A nanobody against a coral thioredoxin

The nanobody covers the surface around the Trp-Cys-Gly-Pro-Cys active-site motif of a thioredoxin from the coral family Acroporidae. Here a tryptophan and a proline sit beside loops that offer both hydrophobic side chains and free backbone groups.

Target sequence: MLEFEGSEKEYEHILKSYPDKLLVIDFFAEWCGPCRHMKPCLRECDEKYPEIVIVKVDVDANEAVANKENIEVMPTFIFYKNGMKLGEFSGSSKEALMNKIQEFLNDK

Starting nanobody: QVQLQESGGGLVQAGGSLRLSCAASGSLSRFDAVGWYRQAPGKQRELVAVIKSRYTAFADSVKGRFTISRDNAKNTVYLQMDSLRPEDTAVYYCNAAPSGSDGPQYWGQGTQVTVSS

Folding the sequences together gives this model.
């Protein structure tokens, strides 16, 4: 899993840096209990799916990026492939997250 | 020093709504995390919702049914609870965590919410 800290331009660069991989952008905060609850699921997904790249974005350290993505409810997971936004999911349901990952991995 | 006082609890029928208030006294910043926890009989205290600045987070079991908001002028945080279920029955506690602390630092005395079927 990657930990992102940087500008909006650097964020946009990351979105295009992994051709043909599914990017799972995890917007979180250290004070967010539901975000911490999702850590084991994210680790499992990272190990299970070599076709994904998980990018963690701490909203307290990355306010410009969080504003760009209109983050309000956490955790929020945004899915990108080849610089294109595929969708997003907010909440701490492990099943919902894994289903979204599988959906976007199977979508051509 | 911060003192927290919850109010708005009570008895409500399943499907009903309640609004809890957490009034803070003392030097609580609008940038501090303020949350609601609940404890049902025989269970551990669990996080329900938390707010810091414009950001919010919710336990999965209440997502979509509860909302949390802050009135900085009144130094008060609200938990709007809609579509209540019997499993939402618990004592609800307000918590404030100044300086973005990982754990709670100030607790209210709690307010009982009872949802009848």
């Amino acid at each position: 899993m990657l930990e992102f800290e940087g500008s909006e331009k650097e964020y946009e660069h990351i979105l295009k840096s992994y051709p043909d991989k599914l990017l799972v952008i995890d917007f979180f905060a250290e004070w967010c209990g539901p975000c911490r609850h999702m850590k084991p699921c994210l680790r499992e997904c990272d190990e299970k799916y070599p076709e994904i790249v998980i990018v963690k974005v701490d909203v307290d350290a990355n306010e410009a990026v969080a504003n760009k993505e209109n983050i309000e409810v956490m955790p929020t997971f945004i899915f990108y492939k080849n610089g294109m936004k595929l969708g997003e999911f907010s909440g701490s349901s492990k099943e919902a997250l894994m289903n979204k990952i599988q959906e976007f991995l199977n979508d051509k | 020093q911060v003192q927290l006082q919850e109010s708005g609890g009570g008895l409500v029928q399943a499907g009903g709504s309640l609004r809890l208030s957490c009034a803070a006294s003392g030097s609580l910043s609008r940038f501090d995390a303020v949350g609601w926890y609940r404890q049902a009989p025989g269970k551990q205290r669990e996080l329900v919702a938390v707010i810091k600045s414009r950001y919010t987070a919710f336990a999965d079991s209440v997502k979509g049914r509860f909302t949390i908001s802050r009135d900085n002028a009144k130094n008060t945080v609200y938990l709007q609870m809609d579509s209540l279920r019997p499993e939402d029955t618990a004592v609800y506690y307000c918590n404030a965590a100044p300086s973005g602390s990982d754990g709670p630092q100030y607790w209210g005395q709690g307010t009982q919410v009872t949802v009848s079927s």

The structures and binding outcomes all come from computation, and none has been measured. Numbering runs sequentially along each chain and follows no antibody scheme.

At the outset, the nanobody's CDR2 makes most of the contacts, while framework Leu47, Asp60 and Lys63 reach the target's Pro34, Ser93 and Ser90–Gly91, respectively. Each mutant is built on the baseline, the best design so far, and compared with it.

1. The first mutation is p.Thr56Ile in CDR2, where the threonine's backbone hydrogen-bonds to that of target Glu72 and Met74. Predicted affinity worsens. The model cannot place the mutant reliably, perhaps because a larger branched side chain hinders the close approach of the two backbones.

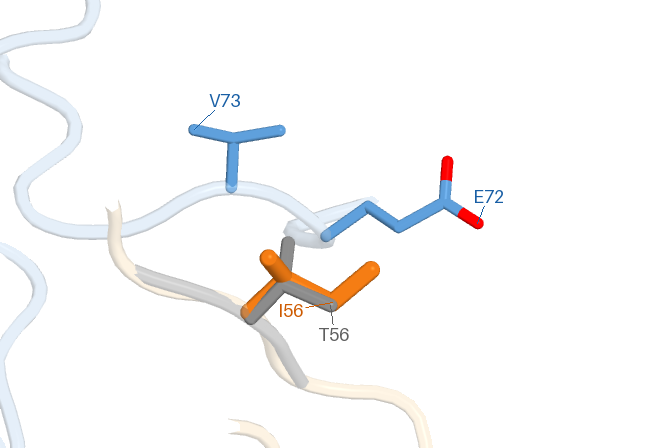
p.Thr56Ile near target Glu72 and Val73, with the old side chain gray, the new one orange and target residues blue. Throughout, dashed lines are the polar contacts of just the one model drawn; only those that persist from model to model count as bonds in the text.

2. In CDR3, p.Asp102Trp replaces a residue that has no lasting contact with the target. It seems to hurt modelled binding. The tryptophan finds no steady partner either, and although the nanobody's Asp60 gains a backbone hydrogen bond to target Ser92, the contacts do not explain the decline.

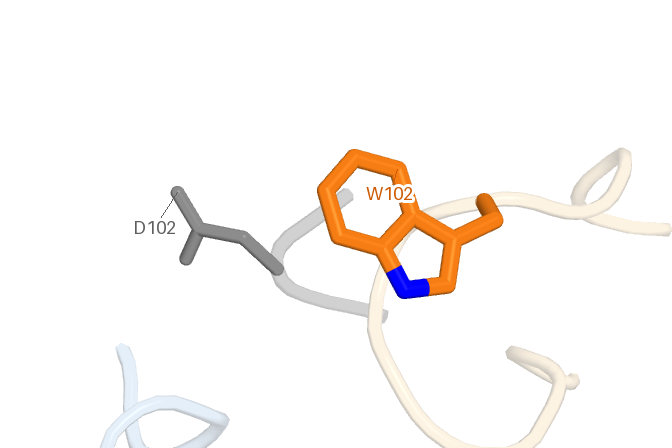
p.Asp102Trp, with the old binder laid onto the new pose and no target residue near enough to draw.

3. With p.Tyr55Met, CDR2 gives up a ring that lies against target Trp31, Val59, Ala66, Ile71 and Met74. The change impairs predicted binding, and no dependable pose emerges. Methionine probably covers this broad patch less well and has no strongly polar group to compensate.

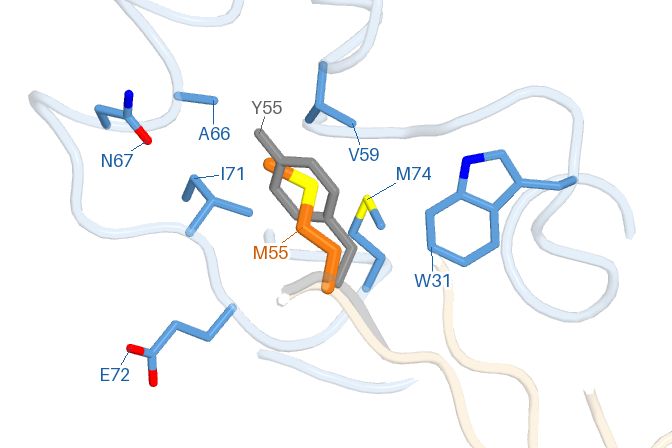
p.Tyr55Met among target Trp31, Val59, Ala66, Ile71 and Met74.

4. In p.Arg54Tyr/p.Phe58Leu, both in CDR2, the arginine hydrogen-bonds to target Asn67 and the Ile71 backbone, while the phenylalanine only grazes Pro34, Val73, Met74 and Ser92. Computed binding moves sharply downward. The pose becomes uncertain, and the pair alone cannot tell us which mutation is responsible.

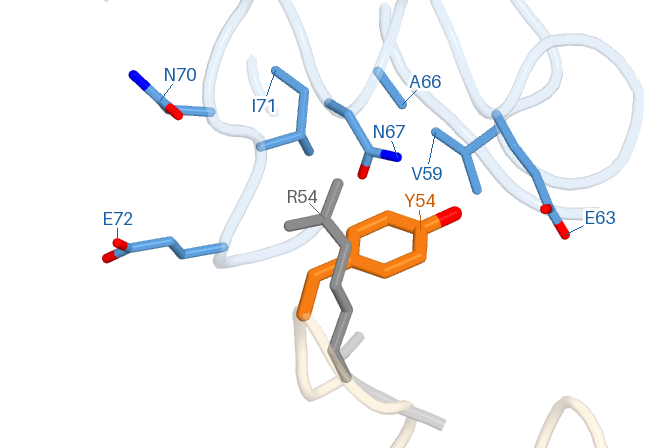
p.Arg54Tyr near target Glu63, Ala66, Asn67 and Ile71.

5. Next, p.Ala57Ile enlarges a CDR2 residue whose methyl group rests on target Pro34. Bearing it, the nanobody is expected to bind less strongly. It has no convincing placement, which suggests there is little spare room against the active-site proline.

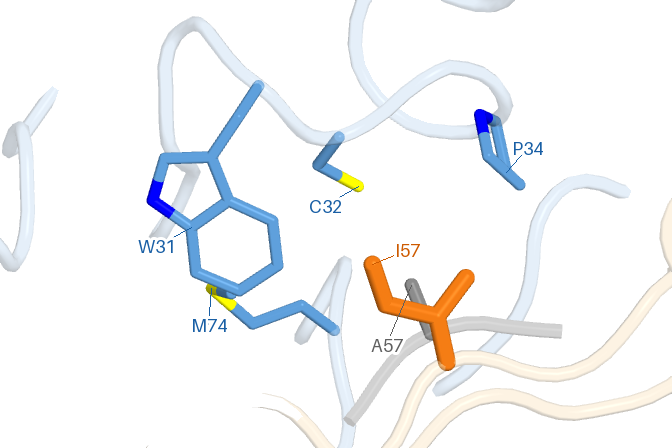
p.Ala57Ile beside target Trp31, Cys32, Pro34 and Met74.

6. The same alanine, with its Pro34 contact, changes in p.Ala57Leu. Predicted affinity worsens greatly, again without a settled pose. Moving the branch farther from the backbone gives no relief, so size itself is the likely problem.

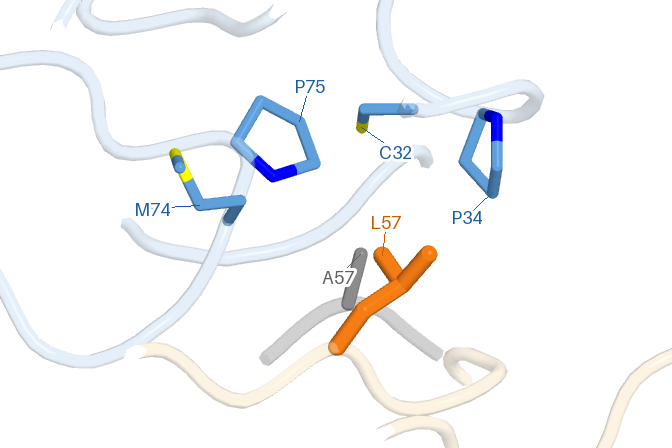
p.Ala57Leu beside target Cys32, Pro34, Met74 and Pro75.

7. Back at the residue whose backbone pairs with target Glu72 and Met74, we have p.Thr56Ala. It seems to help predicted binding, and becomes the baseline. Both backbone partners are retained and no new contact appears, so a smaller side chain may simply let the chains sit together more comfortably.

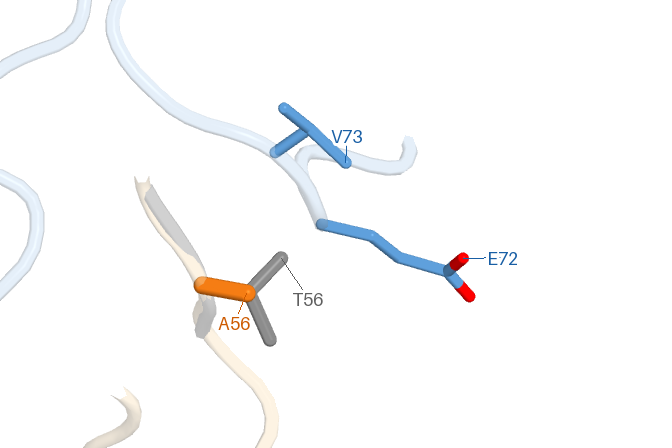
p.Thr56Ala next to target Glu72 and Val73.

8. In this baseline the nanobody's Phe58 leans on target Val73, and p.Phe58Val shortens it. Modelled binding is severely impaired. No reliable complex forms in the model, plausibly because valine cannot reach across to maintain the hydrophobic contact.

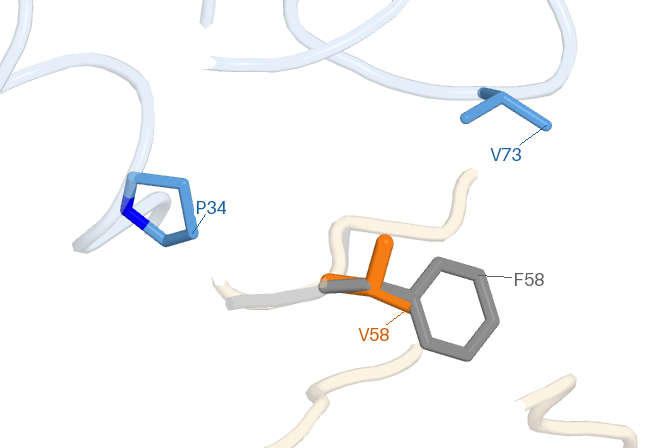
p.Phe58Val near target Pro34 and Val73.

9. The CDR2 mutation p.Lys52Leu replaces a lysine that lies along target Trp31 and forms a salt bridge with target Asp60. Predicted binding falls steeply, and the pose is left unresolved. Leucine could offer the tryptophan a hydrocarbon surface, but it has no charge for the aspartate, which is probably the main loss.

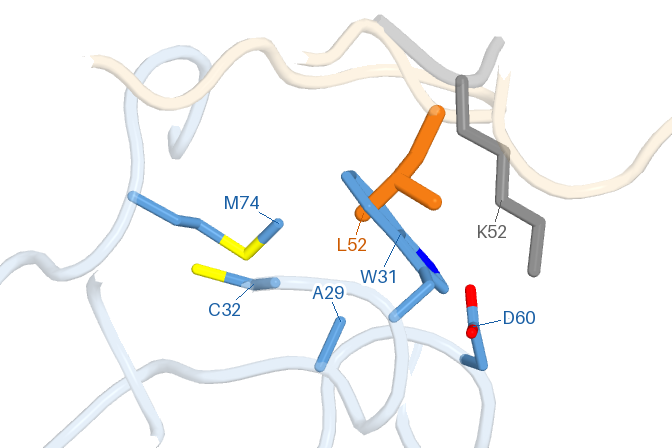
p.Lys52Leu near target Trp31 and Asp60, with the mutant laid onto the earlier design's pose.

10. Two neighbors change in p.Arg54Asp/p.Tyr55Phe: the arginine bonded to target Asn67 and Ile71, and the tyrosine resting on Trp31, Val59, Ile71 and Met74. This nanobody is computed to bind far less strongly and cannot be placed with confidence. A short, negative side chain near target Glu63 and Glu72 is a plausible cause, though the mutations are not separated here.

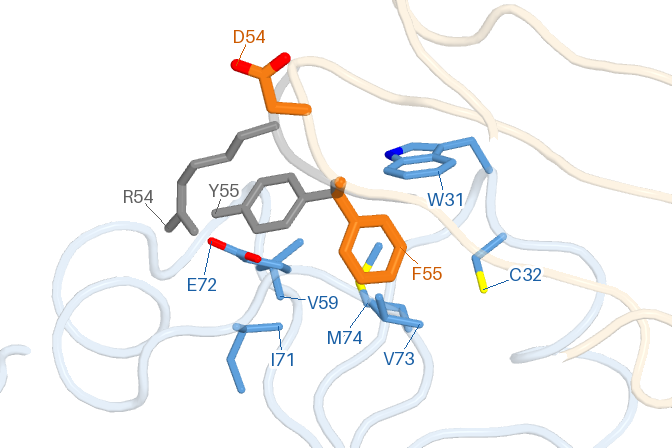
p.Tyr55Phe and p.Arg54Asp near target Trp31, Val59, Ile71 and Met74, with the mutant laid onto the earlier design's pose.

11. The pair p.Ala56Lys/p.Phe58Leu alters the residue backbone-bonded to target Glu72 and Met74 and the ring on Val73. Expected affinity worsens. Lys56 keeps the backbone bonds, but Leu58 only brushes Pro34, Val73 and Met74, and the nanobody's Ala57 loses its hold on Pro34. The segment appears to fit more loosely, through either mutation or both.

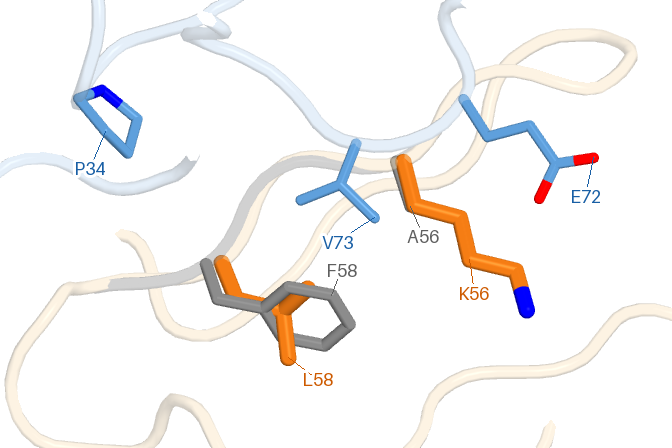
p.Ala56Lys and p.Phe58Leu near target Pro34, Glu72 and Val73.

12. Now p.Arg54Tyr comes alone, replacing the hydrogen-bond donor to target Asn67 and the Ile71 backbone. It seems to hurt predicted binding badly, leaving no trustworthy pose. This mutation is therefore sufficient for a large loss, presumably because a rigid phenol cannot reproduce arginine's flexible reach, multiple donors and positive charge.

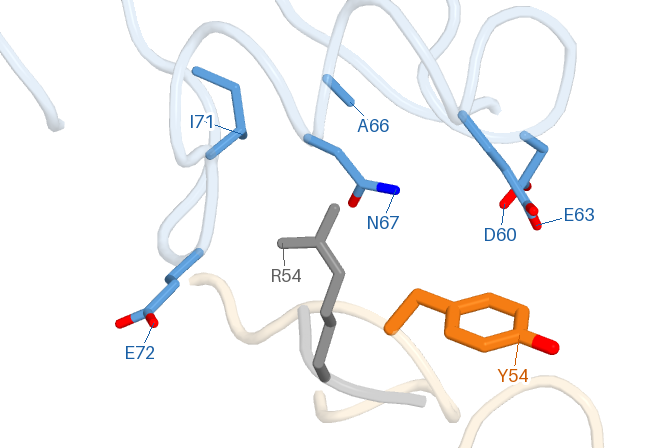
p.Arg54Tyr near target Glu63, Asn67 and Ile71, with the mutant laid onto the earlier design's pose.

13. In p.Arg54His/p.Ala56His, histidines replace both that arginine, with its Asn67 and Ile71 bonds, and the alanine paired with target Glu72 and Met74. Computed binding is greatly impaired, and the docking is uncertain. Histidine is short and mostly neutral compared with arginine, yet bulky compared with alanine, so both may contribute.

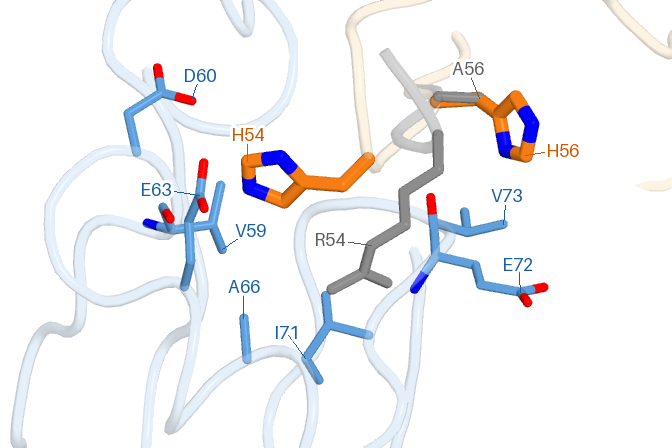
p.Arg54His and p.Ala56His near target Glu63, Ile71, Glu72 and Val73, with the mutant laid onto the earlier design's pose.

14. The single mutation p.Ala56Phe puts a ring on the residue backbone-bonded to target Glu72 and Met74. Predicted binding goes down. The bonds survive and the ring meets Glu72, but the nanobody's Phe58 comes off Val73. Bulk here seems to gain one contact at a neighbor's expense.

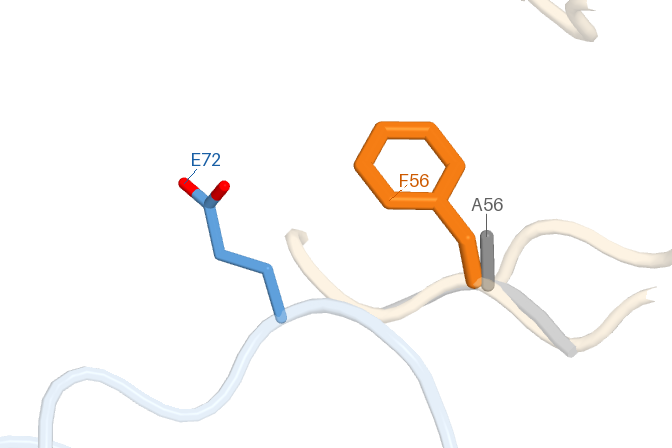
p.Ala56Phe against target Glu72.

15. In CDR1, p.Ala33Leu lengthens a side chain that only just reaches target Trp31. Bearing it, the nanobody is predicted to bind more strongly, and it joins Ala56 in the baseline. Leucine now sits against the indole, probably filling a gap beside the contacts that the nanobody's Val50 and Lys52 make with that ring.

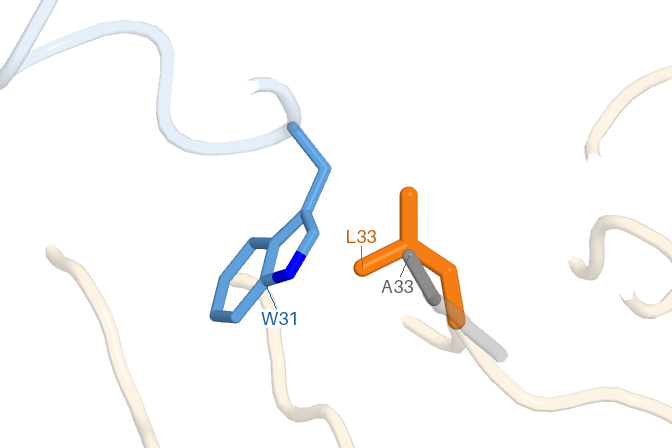
p.Ala33Leu against target Trp31.

16. On its own, p.Tyr55Phe removes the hydroxyl from the ring contacting target Trp31, Val59, Ala66, Ile71 and Met74. Predicted affinity is roughly maintained, and the baseline keeps its tyrosine. Phenylalanine touches the same residues, so the hydroxyl appears dispensable. That points to p.Arg54Asp as the likelier cause of the loss in mutant 10.

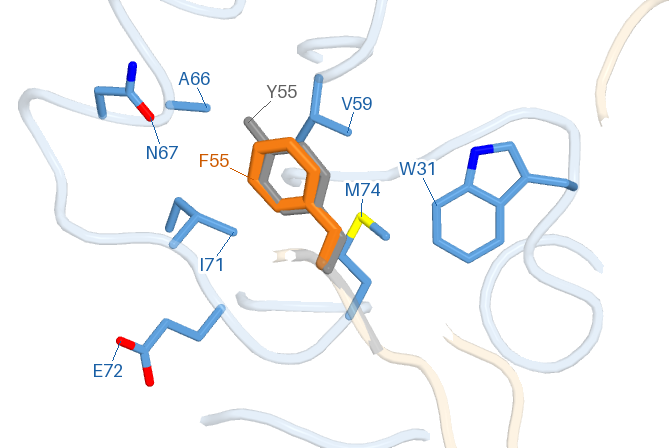
p.Tyr55Phe among target Trp31, Val59, Ala66, Ile71 and Met74.

17. With p.Leu33Gly/p.Phe58Trp, the side chain on target Trp31 is removed and the one on Val73 enlarged. The pair seems very harmful to modelled binding, and yields no reliable pose. Glycine forfeits the leucine's packing and tryptophan may be too large for its site, but their shares are unknown.

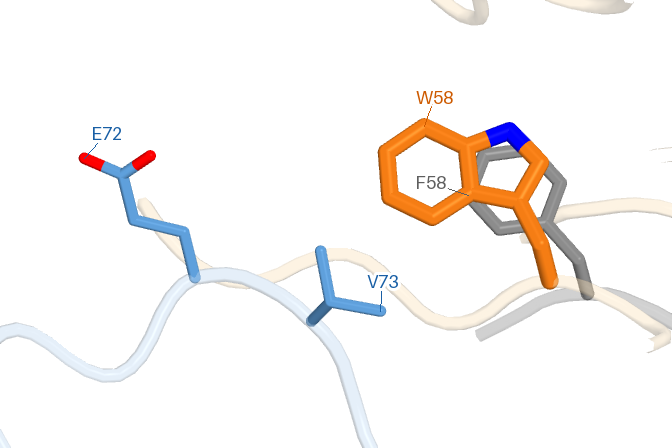
p.Phe58Trp near target Glu72 and Val73.

18. The mutant p.Leu33Val/p.Ala57Met changes the leucine on target Trp31 and the alanine now nestled against Cys32 and Pro34. Predicted binding is heavily impaired, with no well-defined placement. Crowding by Met57 would agree with the isoleucine and leucine results there, though a shorter reach from Val33 could also matter.

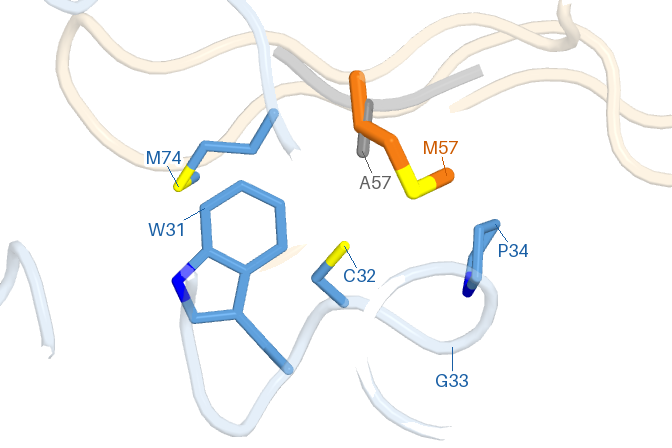
p.Ala57Met beside target Trp31, Cys32, Gly33 and Pro34.

19. In p.Tyr55Arg/p.Pro98Asp, the tyrosine lies on target Trp31, Val59, Ala66, Ile71 and Met74, while the CDR3 proline has no steady partner. Computed binding moves upward, and both mutations enter the baseline. Arg55 gives up Trp31 and Ala66 but lies along Val59, Ile71, Glu72 and Met74, forms a salt bridge with Glu63, and hydrogen-bonds to Asn67 and the Ile71 backbone. Asp98 makes no lasting contact. Arginine's combination of packing and polar bonds is an attractive explanation, but neither mutation is tested alone, and Asp98 could act through the shape of CDR3.

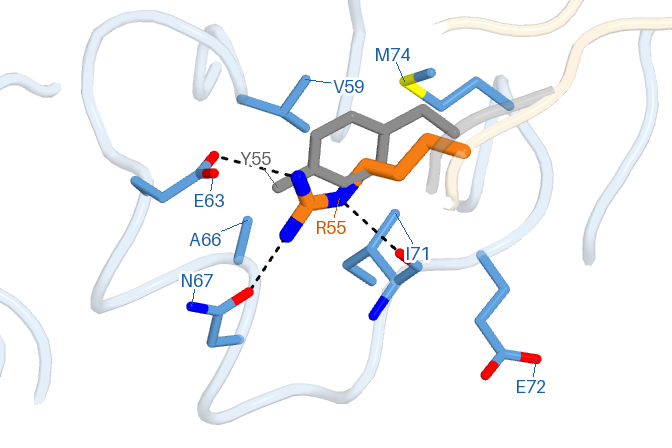
p.Tyr55Arg among target Val59, Glu63, Asn67, Ile71, Glu72 and Met74.

The best design is thus p.Ala33Leu/p.Tyr55Arg/p.Thr56Ala/p.Pro98Asp. It is predicted to bind far better than the starting nanobody, although confidence in its modelled interface is only moderate. In this complex its Arg54 keeps the bond to target Asn67 but no longer the one to Ile71, and its Ser99 touches target Trp31.

Final nanobody: QVQLQESGGGLVQAGGSLRLSCAASGSLSRFDLVGWYRQAPGKQRELVAVIKSRRAAFADSVKGRFTISRDNAKNTVYLQMDSLRPEDTAVYYCNAADSGSDGPQYWGQGTQVTVSS

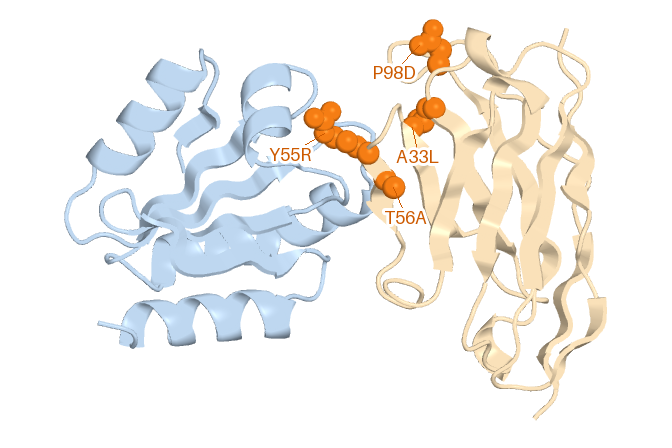
The whole final complex, with the target pale blue, the nanobody pale orange and side chains that differ from the start shown as orange spheres.

For this target, the predictions favor a close-fitting CDR2 with positive charge at one end. That means lysine at nanobody position 52 for target Trp31 and Asp60, and arginine at 54 for Asn67. Position 55 accepts tyrosine or phenylalanine, and the best design has arginine there, reaching target Glu63, together with Asp98. Alanine is preferred at 56, where the backbone pairs with target Glu72 and Met74, and at 57, against Cys32 and Pro34. Phenylalanine at 58 suits target Val73, and leucine at 33 adds cover for Trp31. The predictions argue against bulk at 56 or 57, shrinking Phe58, giving up the charge at 52 or 54, methionine at 55, and tryptophan at 102, where it has nothing to pack against.